# A nanobody against a Vibrio AlpA family phage regulatory protein

A tryptophan sat among the charged and aliphatic side chains of a helix on the target, an AlpA family phage regulatory protein from Vibrio. The binder was a nanobody directed at that helix. All binding judgments came from predicted interfaces, with structures and outcomes computed rather than measured.

Target sequence: MKLITLLQVKNLTGLSKTSIYKLMRNGCFPLNIKVGSRSSRWVENEVIEWSRIERLLSNFPEITSTQKRVNWGSVKRVFIS

Starting nanobody: QVQLVESGGGLVQAGGSLRLSCAASESTFSTYAMGWFRQAPGPEREFVATIASSGSFTYYRNSVKGRFTISRDNAKNTVYLQMNNMKPEDTAVYYCAAFEFIPDSLDVKYIYWGQGTQVTVSS

Predicted starting complex, target first:
Amino acid sequence: MKLITLLQVKNLTGLSKTSIYKLMRNGCFPLNIKVGSRSSRWVENEVIEWSRIERLLSNFPEITSTQKRVNWGSVKRVFIS
Amino acid sequence: QVQLVESGGGLVQAGGSLRLSCAASESTFSTYAMGWFRQAPGPEREFVATIASSGSFTYYRNSVKGRFTISRDNAKNTVYLQMNNMKPEDTAVYYCAAFEFIPDSLDVKYIYWGQGTQVTVSS
Repeated sequence: MKLITLLQVKNLTGLSKTSIYKLMRNGCFPLNIKVGSRSSRWVENEVIEWSRIERLLSNFPEITSTQKRVNWGSVKRVFIS
Repeated sequence: QVQLVESGGGLVQAGGSLRLSCAASESTFSTYAMGWFRQAPGPEREFVATIASSGSFTYYRNSVKGRFTISRDNAKNTVYLQMNNMKPEDTAVYYCAAFEFIPDSLDVKYIYWGQGTQVTVSS
């Protein structure tokens, strides 16, 4: 499991910080993981998967992203050594 | 090369429900994002719903949001479309799709299509 910073998420997705957190609040983006008391990380593969689907869907008008809230902390994560 | 077989189509009255299934032939199913598309007479094939390979993200066409639910069972190599409160405008051939992405890229390499299953909603 590779963890990435907000800057890396922004570079990968092209999204602003504001957009990332708005999407997270709406259940439409992978939730971050707290590292220590003040650091946030995202699982890289989750962000890649999200980005792939968003690019795919950009070719289809009238899409509404409806993701039922999933506890991302309970989603099985691949351990990466 | 994945092969996809849809089932569960048929005739249903308006307001009714129907569940489509799409079985995949390969153990690599869990690596594909999956989708449902539909084609009514005349118009081009239109997007209905998609689900991420992990099952953690779902996306819907606006006109089906709240009525349709896409889900997947990676142990059974199967994706589902539960269609509730169906309307005559939902009448179409429904196609299952699997998306293969280019390695280290956000771009789709190939889209695998099923043969389609007819869904007809009578008023």

Numbering ran sequentially along each chain, without an antibody scheme. At the start, the binder's CDR2 met the target's E49 and that tryptophan, W50. CDR3 lay against target R52, R55 and L56, and the framework covered target L57, F60 and I63. Each variant was built on the running best and compared with it.

## D104G

With D104G in CDR3, predicted binding held. The aspartate had only grazed the target's R52, as did the glycine in a shifted pose, so the charge apparently contributed little. The starting design remained the running best.

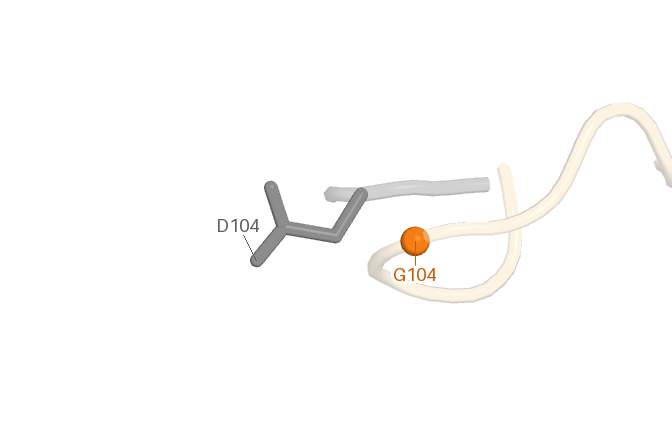
D104G, with no target residue near enough to draw; close-ups show old side chains in gray, new ones in orange and target residues in blue. In every panel, a dashed line is a polar contact in that particular model; the description keeps to bonds found in a majority of the models.

## F99Q

F99Q was tried in CDR3, and modelled binding dropped sharply. The phenylalanine had rested on the target's L56, whereas the variant could not be placed reliably. A polar amide was probably a poor partner for leucine, and F99 stayed.

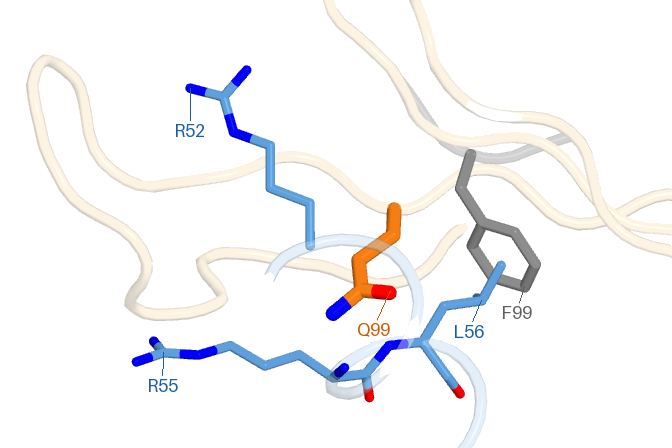
F99Q beside target R52, R55 and L56.

## A52H/F101R

The predicted verdict on A52H/F101R was a large loss. A52 in CDR2 had touched the target's E49, and F101 in CDR3 had lain against target R52. No dependable pose emerged. Crowding by histidine or repulsion between arginines could have been responsible, and both substitutions were discarded.

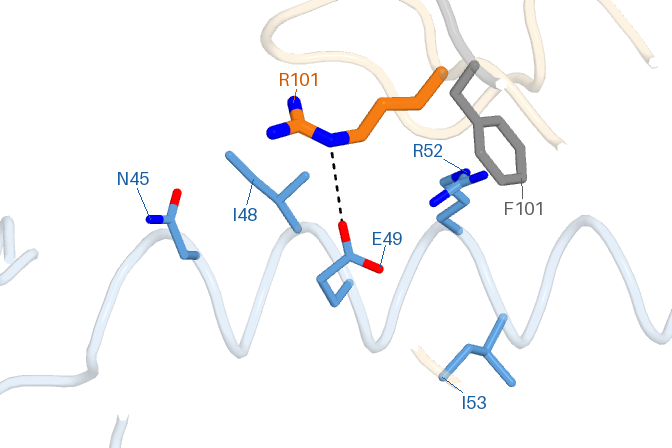
F101R near target E49, R52 and I53.

## T58S

With T58S, the binder likely ranked alongside the running best. This CDR2 threonine had no consistent partner, and serine merely brushed the target's Q67 and K68 as the pose shifted. The methyl group seemed to matter little in this arrangement, and T58 was retained.

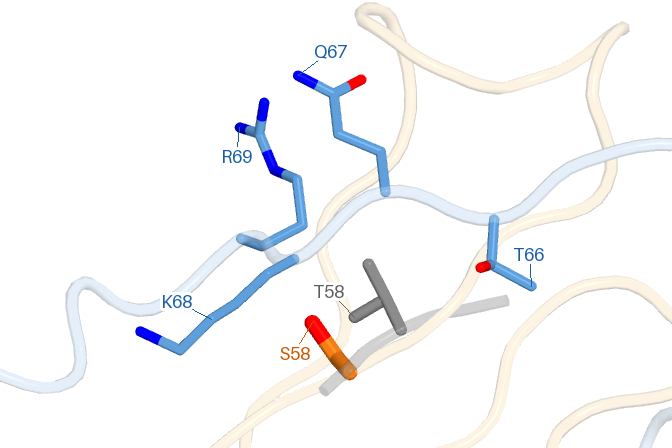
T58S near target Q67 and K68.

## S53V

S53V in CDR2 left predicted binding about level. Serine's hydrogen bonds to the target's E49 gave way to a glancing contact, while the pose shifted and binder V108 reached target L56. That packing may have offset the lost bonds. The substitution was not adopted.

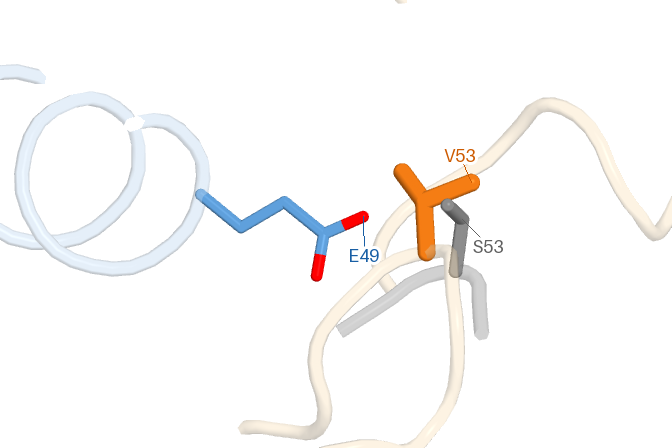
S53V near target E49, with the old binder superposed on the new pose.

## F99I

When F99I was tried, modelled binding rose. Isoleucine met the target's L56 as phenylalanine had, but the nanobody took a different pose. A smaller, branched hydrocarbon may have let it settle better while preserving the nonpolar contact that glutamine would have served poorly. This variant became the running best.

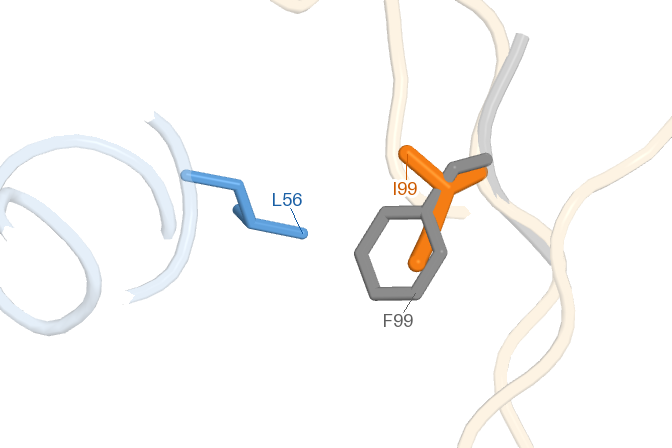
F99I against target L56, with the old binder superposed on the new pose.

## A52H/S53N

A52H/S53N in CDR2 was judged a large loss in predicted binding. Alanine had skimmed the target's E49 and I53, and histidine now packed against E49 and hydrogen-bonded to it. Asparagine, however, lost serine's bonds to that glutamate, and the pose changed. Both variants containing H52 had fared badly, hinting at limited room, though neither isolated it. The pair was dropped.

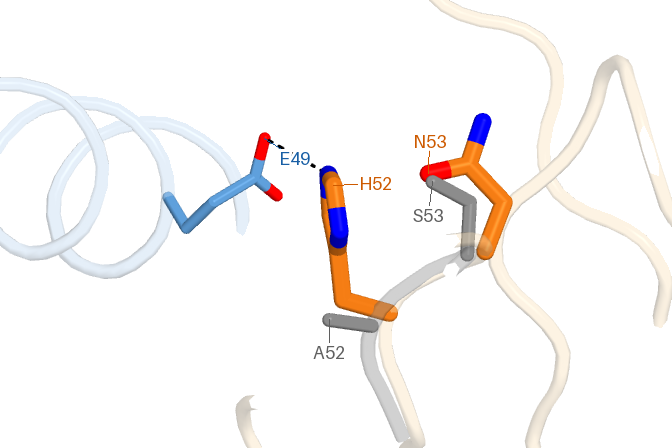
A52H/S53N near target E49, with the old binder superposed on the new pose.

## F101E

With F101E, the binder likely ranked far below the running best. The CDR3 ring had packed against the target's R52, and without it the pose was uncertain. Glutamate might have paired with arginine, but the site seemed to prefer a broad nonpolar surface to a complementary charge. F101 stayed.

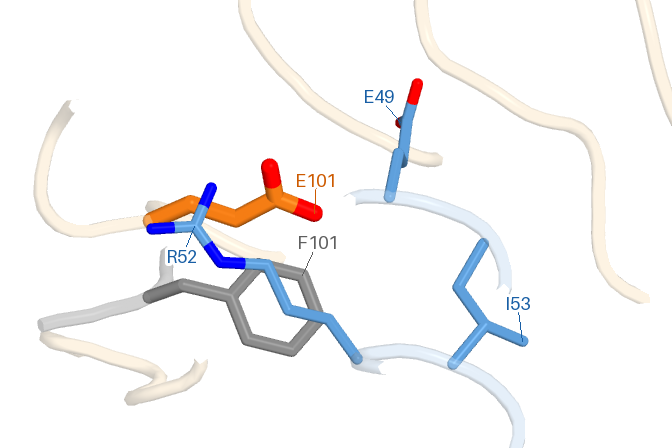
F101E near target E49, R52 and I53, with the variant superposed on the earlier pose.

## F57Y/T58V/Y59W

Predicted binding worsened with F57Y/T58V/Y59W in CDR2. In the running best, F57 nestled among the target's C28, F29, P30, E49, W50 and I53, while T58 made two hydrogen bonds to the backbone of target G27.

In the variant's different pose, Y57 lay on target E46 and W72, and V58 barely reached target V70. Position 59 exchanged target C28 and L57 for W50, I53, V70 and W72. Leaving the target's G27–P30 loop probably cost more than the larger rings gained, though no single substitution could be blamed. None was kept.

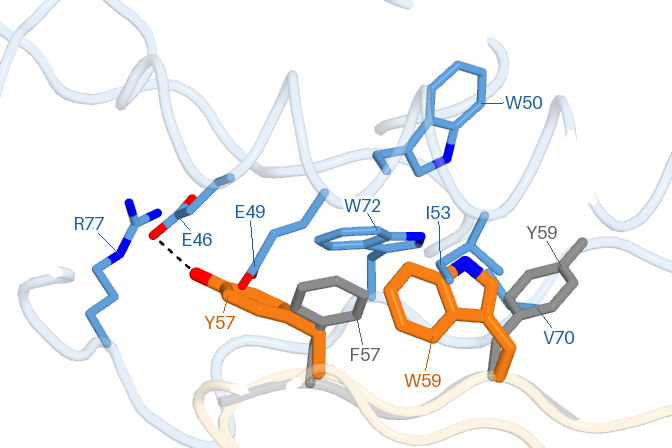
F57Y and Y59W near target E46, W50, I53, V70 and W72, with the old binder superposed on the new pose.

## T58I/L106V

T58I/L106V was tried, and modelled binding fell. Isoleucine, lacking a hydroxyl, kept neither of the CDR2 bonds to the target's G27. In CDR3, the shorter valine retained target S51 and R52 but no longer reached R55. The pose shifted, and binder V108 left target I63. Either substitution could have thinned the interface enough to matter, and both were set aside.

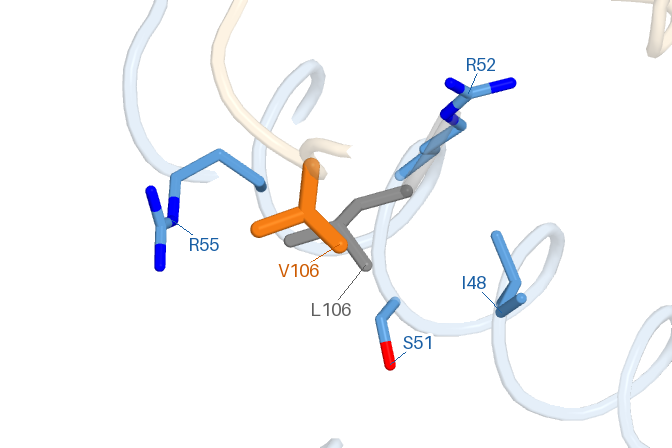
L106V near target S51, R52 and R55.

## S53R/Y59F

The predicted verdict on S53R/Y59F in CDR2 was a gain. Arginine kept the backbone hydrogen bond to the target's E49 and added packing and a salt bridge. Without its hydroxyl, ring 59 moved from target C28 and L57 to W50, I53, E54 and L57.

The shift cost binder F57 its contact with target I53, and binder V108 its contact with target I63. Charge pairing and wider coverage of the helix plausibly outweighed those losses, although their shares were unresolved. Both substitutions entered the running best.

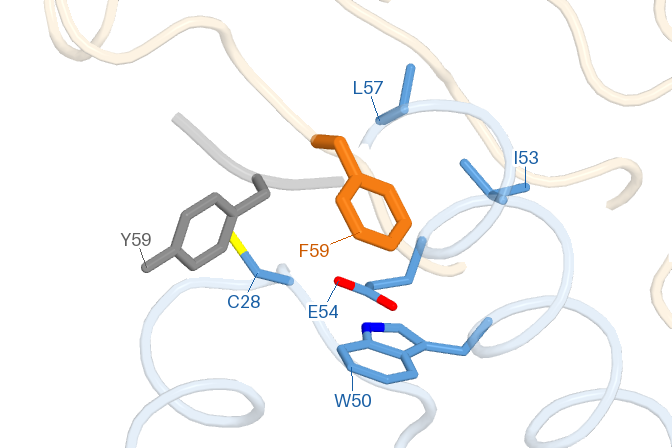
Y59F among target C28, W50, I53, E54 and L57.

## F57I/L106I/Y110W

With F57I/L106I/Y110W, the binder likely ranked far below the running best. F57 in CDR2 had covered the target's C28–P30, E49 and W50. In CDR3, L106 had met target S51, R52 and R55, and Y110 target K76. The variant found no reliable pose despite remaining hydrophobic at these positions, suggesting that shape mattered at one or more of them. It was discarded.

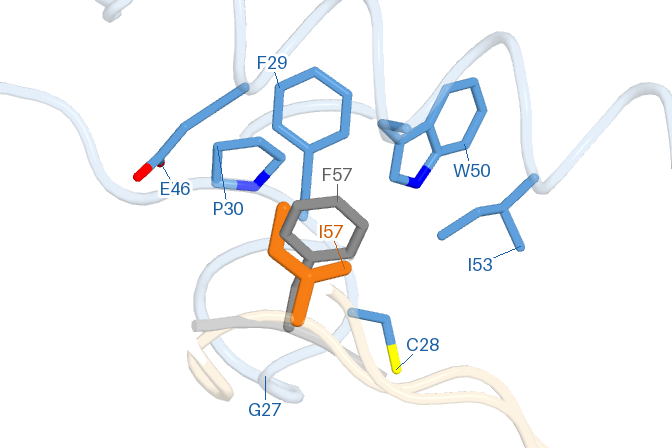
F57I near target C28, F29, P30 and W50, with the variant superposed on the earlier pose.

## F57R

F57R in CDR2 made predicted binding much worse, leaving the pose unresolved. A flexible, charged side chain presumably could not replace a ring fitted between the target's F29, P30 and W50, even with target E49 nearby. F57 was retained.

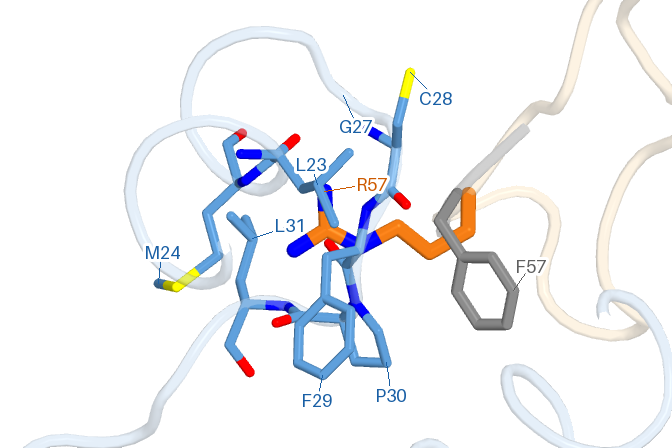
F57R near target G27, C28, F29 and P30, with the variant superposed on the earlier pose.

## Y110R

Y110R was tried in CDR3, and modelled binding held steady. Tyrosine had leaned on the target's K76, while arginine found no lasting partner in a shifted pose. That contact appeared dispensable, and the running best was unchanged.

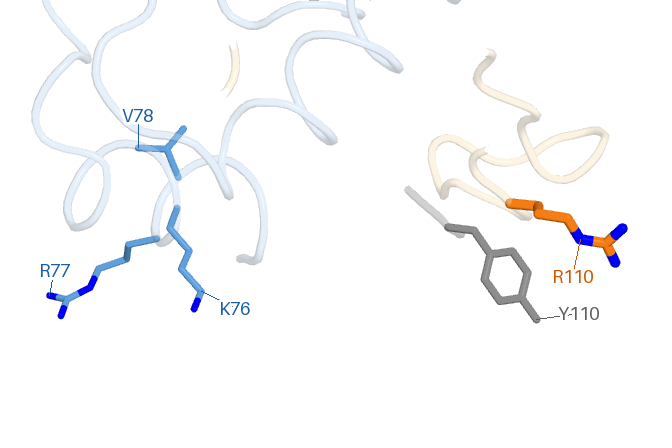
Y110R near target K76, R77 and V78.

## S105R/L106F/K109V

S105R/L106F/K109V in CDR3 was judged a gain in predicted binding. Position 105 kept its backbone hydrogen bond to the target's R52. Where leucine had touched target S51, R52 and R55, F106 packed on R52 and made a backbone hydrogen bond to R55. K109 had only skirted target R77 and V78, but V109 paired backbone to backbone with V78 and rested on target I80.

Binder E44 and Y112 picked up target T64 and V75, respectively. Binder D107 lost its salt bridge to target R55, and binder T50 and V108 left target I53 and L56. Valine favors strands and removed a positive charge near target R77, so better strand pairing was a plausible but unisolated cause. All three substitutions were carried forward.

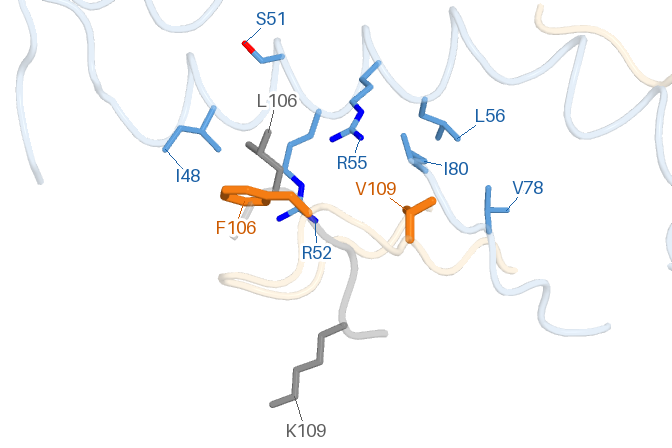
L106F and K109V near target R52, R55, V78 and I80.

## F57L/I99F/I111V

With F57L/I99F/I111V, the binder likely ranked far below the running best. L57 in CDR2 kept the target's F29, P30 and W50 but lost C28 and E49. In CDR3, the restored F99 still met target L56. I111 had packed on target L56 and V78 and paired with the backbone of target K76, whereas V111 scarcely touched V78.

As the pose shifted, binder T58 lost both bonds to target G27, and binder E44 left target T64. The interface seemed to loosen at both the loop and the strand, and the set was rejected.

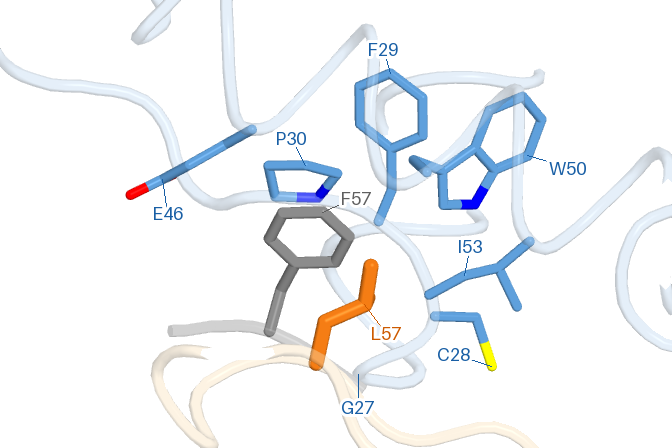
F57L near target C28, F29, P30 and W50.

## The overall best design

The best design carried S53R/Y59F/F99I/S105R/L106F/K109V. Its predicted binding was far better than that of the start, and its interface was modelled with confidence.

Final sequence: QVQLVESGGGLVQAGGSLRLSCAASESTFSTYAMGWFRQAPGPEREFVATIARSGSFTFYRNSVKGRFTISRDNAKNTVYLQMNNMKPEDTAVYYCAAIEFIPDRFDVVYIYWGQGTQVTVSS

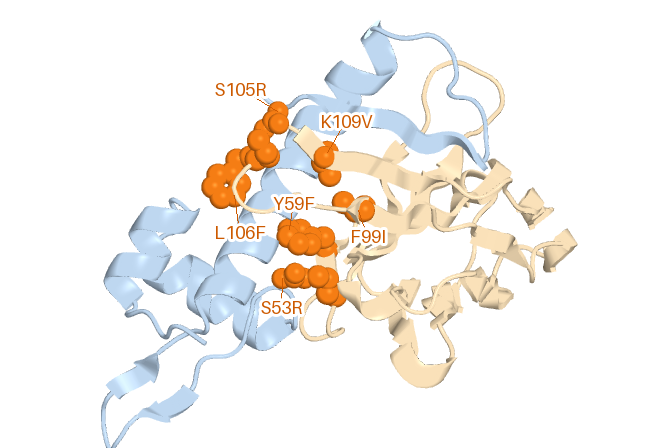
The final complex, with the target in pale blue, the binder in pale orange and side chains that differ from the start as orange spheres.

## What this target wants from a binder

The predictions favored nonpolar cover along the target's helix: binder I99 on L56, F101 on R52 and I53, and F59 across W50, I53, E54 and L57. Binder F57 fitted between target W50 and the C28–P30 loop, with binder T58 hydrogen-bonded to target G27 alongside. Framework F37, F47 and W113 covered target L57 and F60.

The favored design also paired binder R53 with target E49 and ran CDR3 along the target's strand, where binder V109 and I111 supplied backbone bonds and aliphatic packing at target K76, V78 and I80. Evidence for R53, F59, V109 and I111 came only from combined substitutions.

The predictions argued most clearly against arginine at binder position 57, glutamine at 99 and glutamate at 101. Every variant that replaced F57 or introduced H52 ranked lower, though most carried other changes. Binder positions 104 and 110 appeared more forgiving.